Substitutions in a helical minibinder against Ap4A hydrolase

An arginine projecting from a helix, with a methionine one turn away and acidic residues nearby, marked the site on diadenosine tetraphosphate (Ap4A) hydrolase from Fodinicurvataceae. The binder was a 71-residue minibinder that faced this site with two helices. All structures and outcomes here reflect how a structure prediction model saw the interface, and none was measured in a laboratory.

Target sequence, possibly a single domain: MQPDVEIHPALLKDCHDIGRLRMSRLLLMDEAAWPWLVLVPMRPNKVDWDDLDPMDSYRVCDEIRECSLALKRLYSPIKVNVAALGNQVPQLHIHVIARFEKDPAWPRPVWGVTEKRRYEPHALQQRIAEIERELHSSLGFADRKG

Starting binder: MSIRERVEALKRRINELEDILEELRDRIEEQGGRRASEEDKEAFKSLFQRFMPVRAVYWRLKRIEEEERRQ

Structure prediction before any mutation:
């Protein structure tokens, strides 16, 4: 049995913790311009998608689907982007991002936007609470300890 | 039973099946994977085959639920 891993410090610096899905820790990127989720599969030594065994891959895929549906129900985005693009943080993490025709980067990827829009505390609490409610049936798993 | 109630019941069943599948995978992995007993490998395959249809129905119902909310 493999214990869960610690989340890379850069992810903890840039993100807020929402909770634990079955396979992944669910984070919210500190960018108020987008509802932007980050899933971190809680397995040690996973860098790229193909490092996950098949069953873990299916679980992460389902978690991405649950998150995508949650964003659609909450925010009615024109599109949801899914990406595992992260060269500076080697720990595998998957972005699930609600996109809007008038969002600051449309139609480009959200990467490289020069002005960060951090959450104000009340807006952050509200965003986390609504995501938690929408994903209630999927959240609440305990971390695994070695 | 409403579609929401059916979706919730299937989610609980999926969680139960995944718990068992994970225990079997962990046991197989402790035995060295390729060298694990044929009994354990067959139990995993059999359970996975039962799991996949349940998962398929869950996602089908989730799509129906989403379509109804858009209307």
């Amino acid at each position: 049995m493999q214990p869960d891993v610690e989340i890379h410090p850069a992810l903890l610096k840039d993100c807020h913790d929402i909770g634990r899905l079955r396979m992944s820790r669910l984070l919210l990127m500190d960018e108020a311009a987008w509802p932007w989720l980050v899933l971190v599969p809680m397995r040690p030594n996973k860098v790229d998608w193909d490092d996950l065994d098949p069953m873990d891959s299916y679980r992460v895929c389902d978690e991405i689907r649950e998150c995508s549906l949650a964003l659609k129900r909450l925010y009615s985005p024109i599109k949801v982007n899914v990406a595992a693009l992260g060269n500076q943080v080697p720990q595998l993490h998957i972005h699930v991002i609600a996109r809007f025709e008038k969002d600051p980067a449309w139609p480009r990827p959200v990467w490289g936007v020069t002005e960060k829009r951090r959450y104000e505390p009340h807006a952050l609490q509200q965003r986390i609470a609504e995501i938690e409610r929408e994903l209630h049936s999927s959240l609440g798993f305990a971390d695994r300890k070695g | 039973m409403s579609i929401r109630e059916r979706v919730e019941a299937l989610k609980r069943r999926i969680n139960e099946l995944e718990d068992i599948l994970e225990e079997l995978r962990d046991r197989i992995e402790e035995q060295g994977g390729r060298r694990a007993s044929e009994e354990d490998k067959e139990a995993f395959k059999s359970l996975f085959q039962r799991f996949m249809p349940v998962r398929a129905v869950y996602w089908r119902l989730k799509r129906i639920e989403e379509e109804e909310r858009r209307q």

Each variant was made from, and compared with, the best design so far, called the working design. Substitutions always refer to the binder.

Changing Arg35 to Lys, in a loop, left predicted binding about the same. Neither side chain made steady contact with the target, and the substitution was not kept.

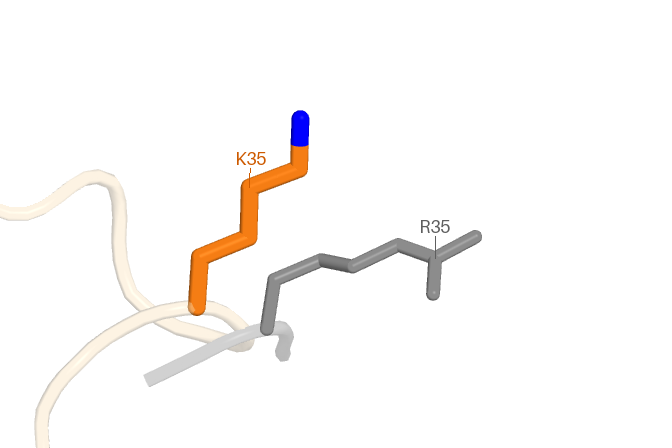
Arg35 to Lys, with the old side chain gray and the new one orange; target residues, blue in the close-ups, are too distant to appear here. The close-ups each come from a single predicted structure, whose polar contacts are dashed; the description keeps to bonds found in a majority of the models.

A variant combining Glu18 to Lys in the first helix with Arg69 to Phe in the second was predicted to bind far more weakly. Glu18 had formed salt bridges with target Arg22 and Arg59, while Arg69 had rested against target Arg73. The variant could not be placed reliably and was dropped. A lysine between arginines was a plausible cause, but the two substitutions were not separated.

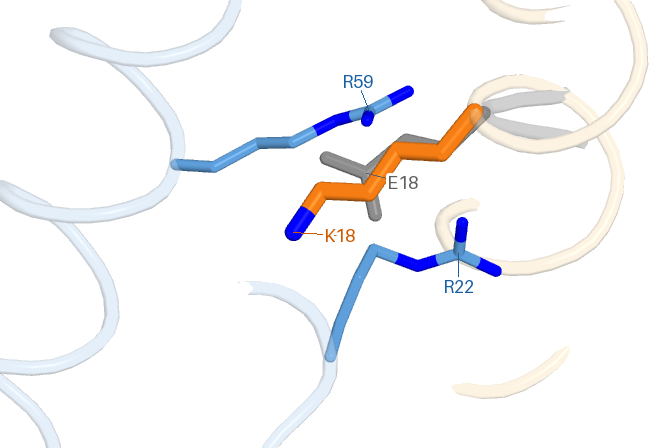
Glu18 to Lys, overlaid on the working design's pose, with target Arg22 and Arg59.

Tyr58 to Arg, in the second helix, was expected to hurt greatly. The tyrosine had lain against target Glu66 and hydrogen-bonded to it. Although arginine can pair with glutamate, no dependable binding arrangement emerged, suggesting that the ring's shape mattered or that nearby target Arg65 opposed the charge.

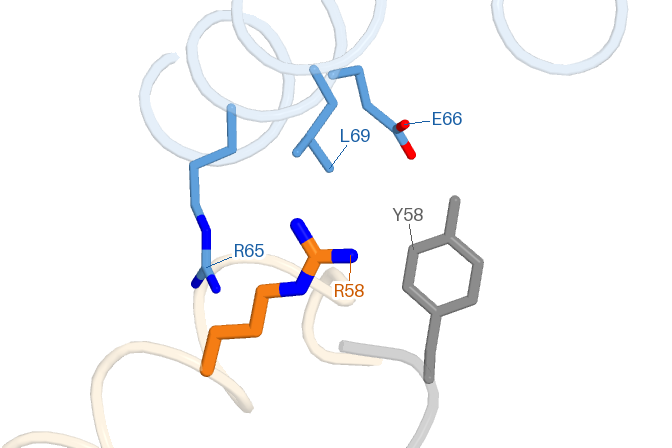
Tyr58 to Arg, overlaid on the working design's pose, with target Arg65, Glu66 and Leu69.

Replacing Arg4 with Phe, early in the first helix, made little predicted difference. It removed a positive charge near target Arg73, but the ring found no lasting partner. Elsewhere, binder Lys11 gained a hydrogen bond to target Ser137, and binder Lys62 lost its salt bridge to target Glu66. Arg4 stayed.

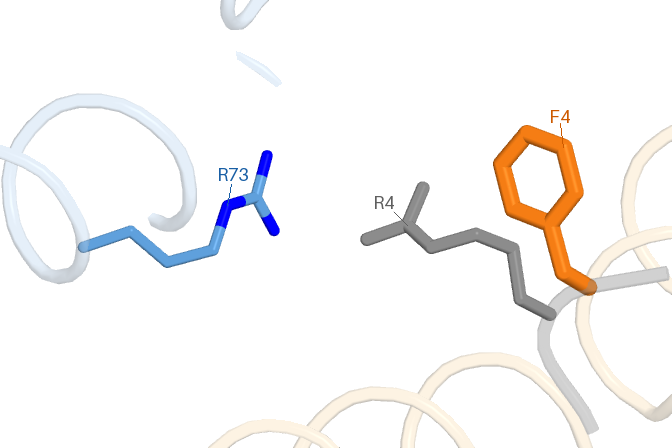
Arg4 to Phe, with target Arg73.

Phe44 to Tyr, in the second helix, was expected neither to help nor to hurt. Phenylalanine had packed against target Met55, which the more polar tyrosine only grazed. Binder Glu22 gained contact with that methionine, perhaps compensating, and Phe44 was retained.

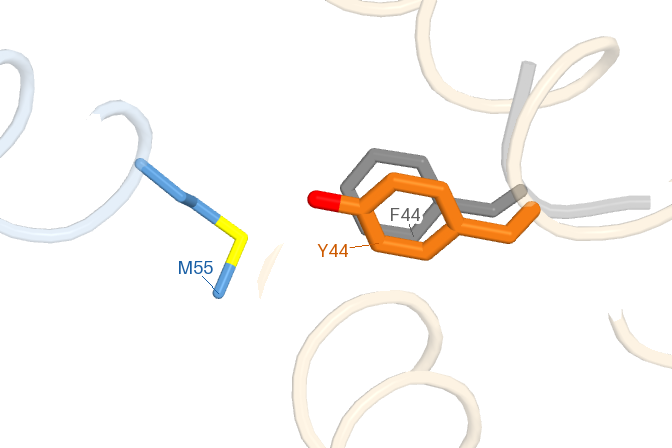
Phe44 to Tyr, with target Met55.

With Lys11 changed to Glu in the first helix, the binder was predicted to bind more weakly. The lysine had formed a salt bridge with target Glu66, so the reversal probably turned attraction into repulsion. The variant's position on the target was uncertain.

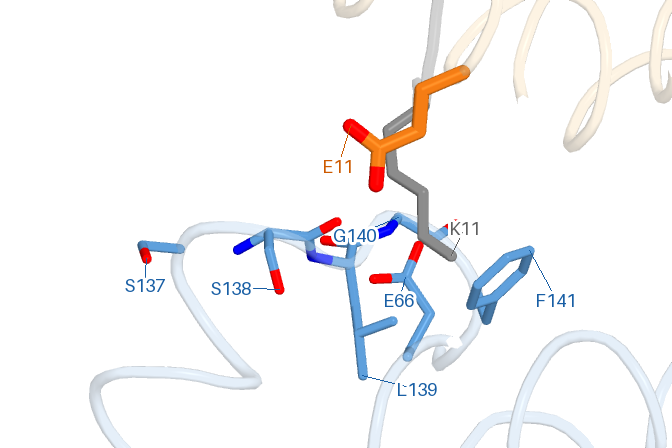
Lys11 to Glu, with target Glu66 and the stretch from Ser137 to Phe141.

Asp19 to Lys together with Asp26 to Glu, both in the first helix, was expected to hurt. Asp19 had paired with target Arg22, whereas Asp26 had only brushed target Met1. The resulting complex was poorly defined. The charge reversal beside the arginine seemed the likelier cause, though neither substitution was tested alone.

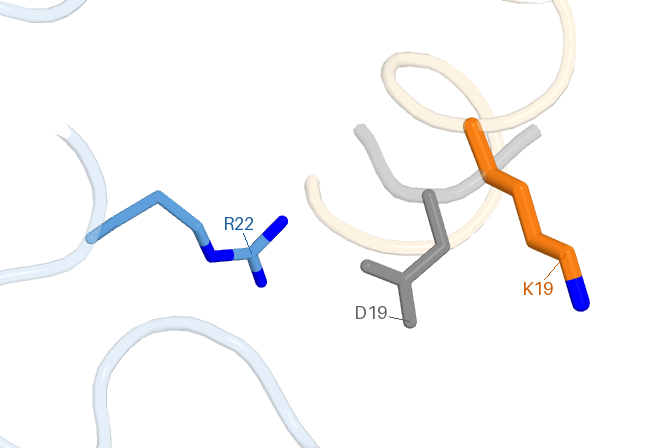
Asp19 to Lys, with target Arg22.

Glu18 to Arg was predicted to weaken binding sharply. It put a positive side chain where the glutamate had bridged target Arg22 and Arg59, and no credible placement was found. As a single substitution, it supported the inference that this position rejected positive charge.

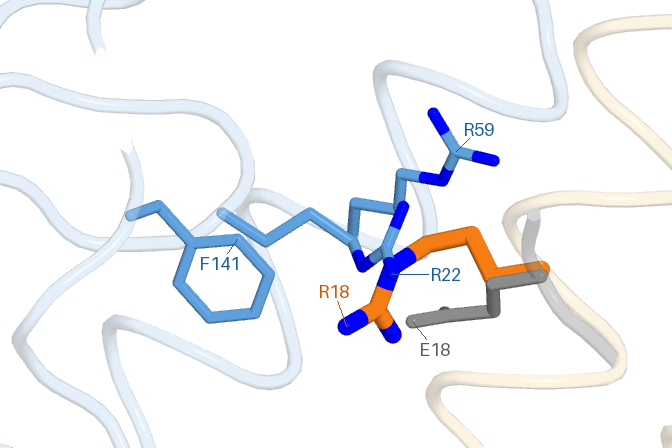
Glu18 to Arg, overlaid on the working design's pose, with target Arg22, Arg59 and Phe141.

Substituting Asn for Arg55 in the second helix gave a variant predicted to bind more weakly. The arginine had packed against target Asp62 and formed a salt bridge with it, despite the proximity of target Arg65. Short, neutral asparagine presumably could not replace that pairing, although the modelled complex was too uncertain to show this.

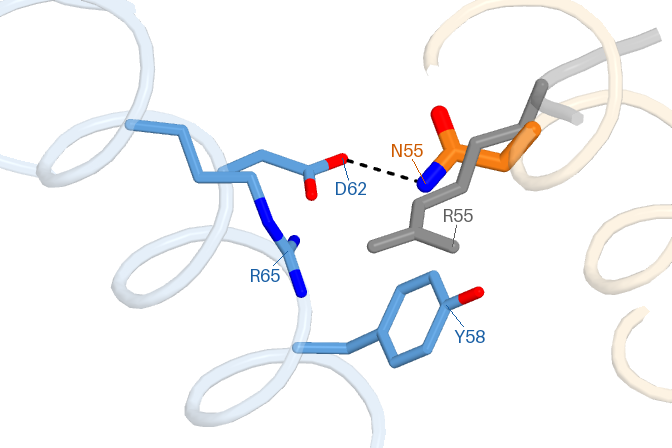
Arg55 to Asn, with target Tyr58, Asp62 and Arg65.

Arg25 to Tyr, in the first helix, was also expected to hurt. The arginine had paired with target Asp53 and Asp56 and lain against target Met55. Those attractions apparently outweighed its closeness to target Arg43 and Arg59. Tyrosine offered no charge to the aspartates, and the variant had no well-defined position.

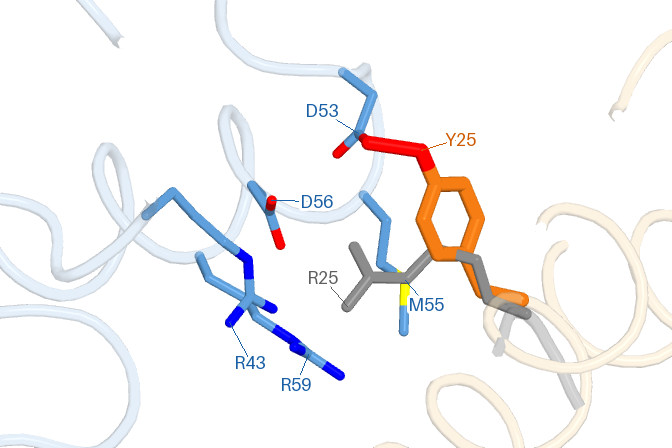
Arg25 to Tyr, with target Arg43, Asp53, Met55, Asp56 and Arg59.

When Arg4 was changed to Ile, predicted binding hardly moved. Like phenylalanine, isoleucine removed the charge near target Arg73 without making a steady contact, suggesting that this position contributed little. The starting sequence remained the working design.

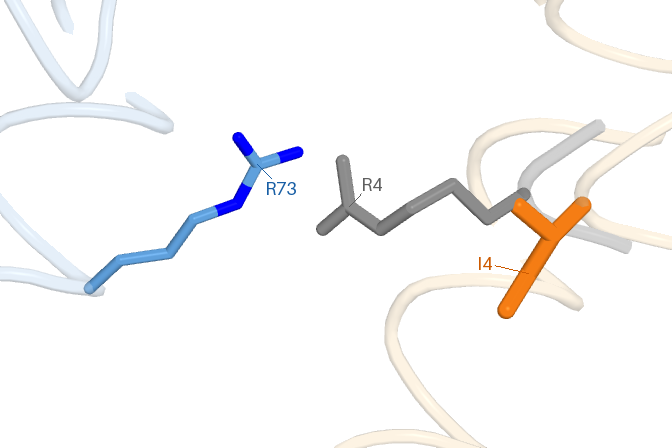
Arg4 to Ile, with target Arg73.

Glu18 to Lys, paired this time with Arg63 to Leu in the second helix, was predicted to bind far more weakly. Removing Arg63 might have eased repulsion from target Arg65, but the binder could not be positioned with confidence. The result matched the other variants with a positive residue at 18 and revealed little about Leu63 itself.

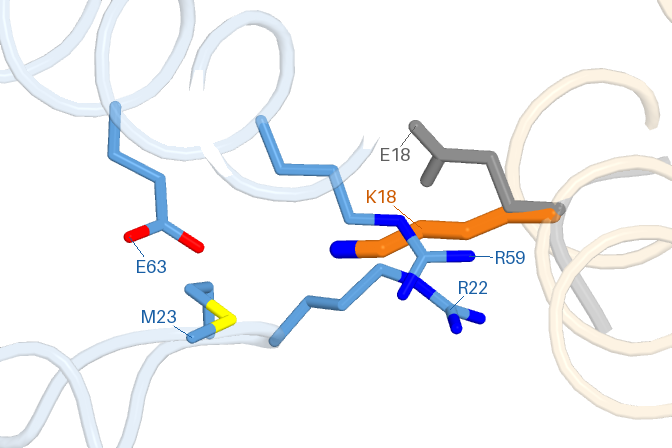
Glu18 to Lys, overlaid on the working design's pose, with target Arg22, Met23, Arg59 and Glu63.

Shortening Glu22 to Asp in the first helix gave a variant predicted to bind far more tightly. The glutamate had formed salt bridges with target Arg22, Arg43, Arg59 and Arg144. Aspartate kept those to Arg22 and Arg59 and packed against target Met1, while binder Lys62 and Glu66 gained contact with target Leu69. The shorter side chain may have let the helices settle better, but the contacts did not clearly explain so large a gain. This became the working design.

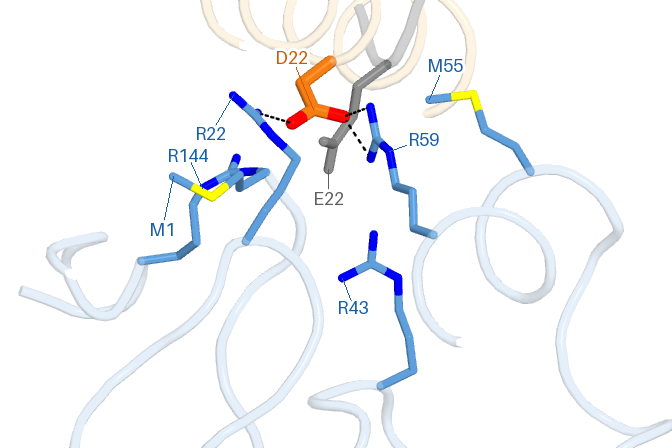
Glu22 to Asp, with target Met1, Arg22, Arg43, Met55, Arg59 and Arg144.

Arg35 to Lys combined with Phe51 to Trp, in the second helix, was expected to help. Phe51 had made no steady target contact, whereas the larger tryptophan packed against target Met55, Tyr58 and Arg59. The binder shifted: its Asn15 gained packing and a further hydrogen bond with target Arg22, and its Lys11 lost the salt bridge to target Glu66. Lys35 still had no partner and had been neutral alone, so the tryptophan probably supplied the gain. Both substitutions were carried forward.

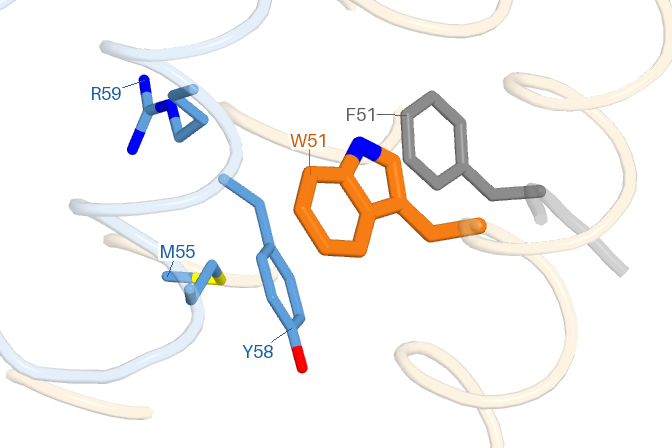
Phe51 to Trp, with target Met55, Tyr58 and Arg59.

Glu8 to Ala with Asp22 to Glu, both in the first helix, left predicted binding essentially unchanged. Glu8 had only skimmed target Ser137, and alanine made no steady contact. In the shifted arrangement, either acid at 22 hydrogen-bonded to target Gln2 and paired with target Arg43 and Arg59. Aspartate's earlier advantage may therefore have depended on context, unless Ala8 masked a loss. Neither substitution was kept.

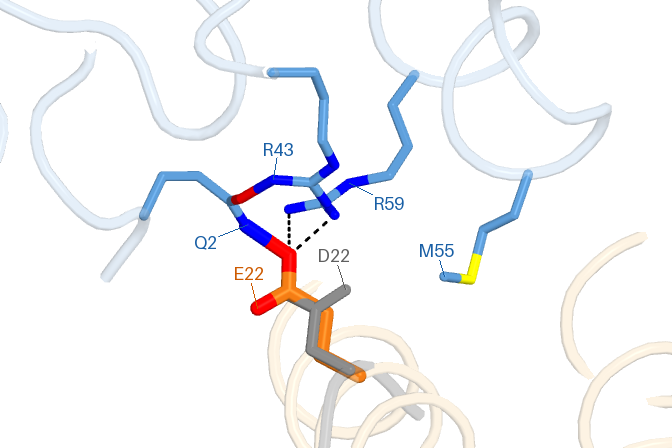
Asp22 to Glu, with target Gln2, Arg43, Met55 and Arg59.

A variant carrying Glu18 to Thr and, in the second helix, Met52 to Leu was predicted to bind about as tightly as the working design. Threonine gave up the salt bridges to target Arg22 and Arg59 but still packed against Arg59, and leucine touched target Tyr58 as methionine had. Avoiding positive charge at 18 thus appeared more important than keeping negative charge, at least in this background. The pair was not adopted.

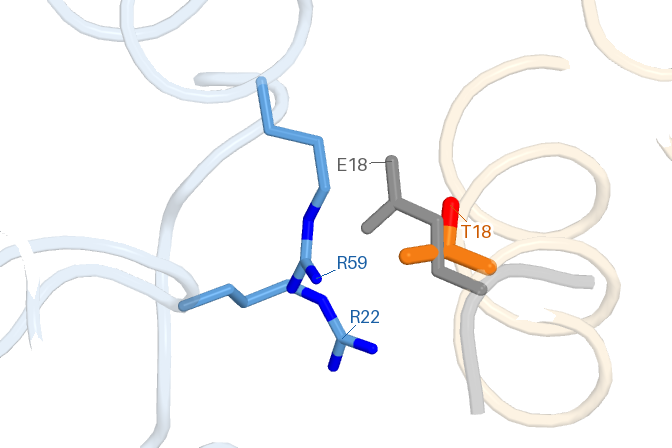
Glu18 to Thr, with target Arg22 and Arg59.

Lys62 to Met and Glu66 to Tyr, made together in the second helix, had no clear effect on predicted binding. The original residues had formed salt bridges with target Glu66 and Arg73, respectively. Methionine instead packed against target Leu69, tyrosine lay against target Leu69, Lys72 and Arg73, and binder Lys11 regained its bridge to target Glu66. Gains and losses seemed to balance, and the working design stood.

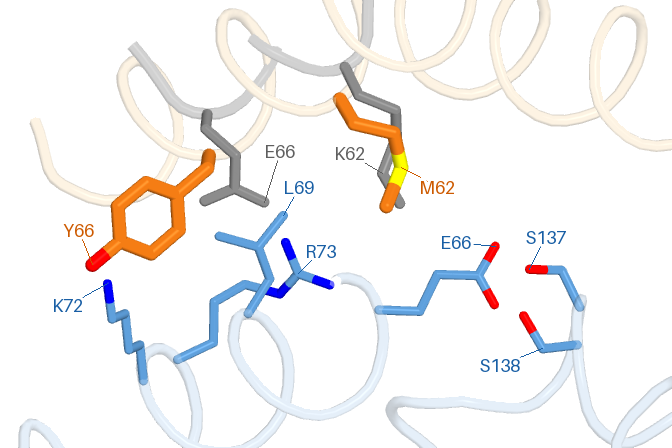
Glu66 to Tyr and Lys62 to Met, with target Glu66, Leu69, Lys72, Arg73, Ser137 and Ser138.

The best design overall carried Glu22 to Asp, Arg35 to Lys and Phe51 to Trp. It was predicted to bind far more tightly than the starting binder, with a confidently modelled interface.

Final binder: MSIRERVEALKRRINELEDILDELRDRIEEQGGRKASEEDKEAFKSLFQRWMPVRAVYWRLKRIEEEERRQ

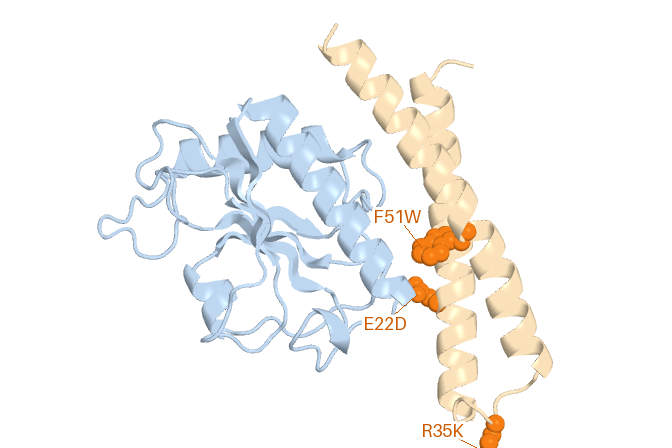
The final complex, with the target pale blue, the binder pale orange and the side chains that differ from the start as orange spheres.

Taken together, the predictions favored acidic binder residues facing target Arg22, Arg43 and Arg59: Glu18, Asp19 and an acid at 22, where aspartate was at least as good as glutamate. They also favored Arg25 opposite target Asp53 and Asp56, Arg55 opposite target Asp62, and Tyr58 against target Glu66. A large aromatic residue at binder position 51 suited the patch around target Met55 and Tyr58, which binder Leu21, Phe44, Phe48 and Met52 also covered. Binder Trp59 lay across target Asp62, Arg65 and Glu66 but was never varied. Binder positions 4 and 35 tolerated the changes tried, as did 62 and 66 when changed together. The predictions argued against positive charge at binder positions 18 and 58 and probably 19, negative charge at 11, and neutral replacements for the arginines that met the target's aspartates.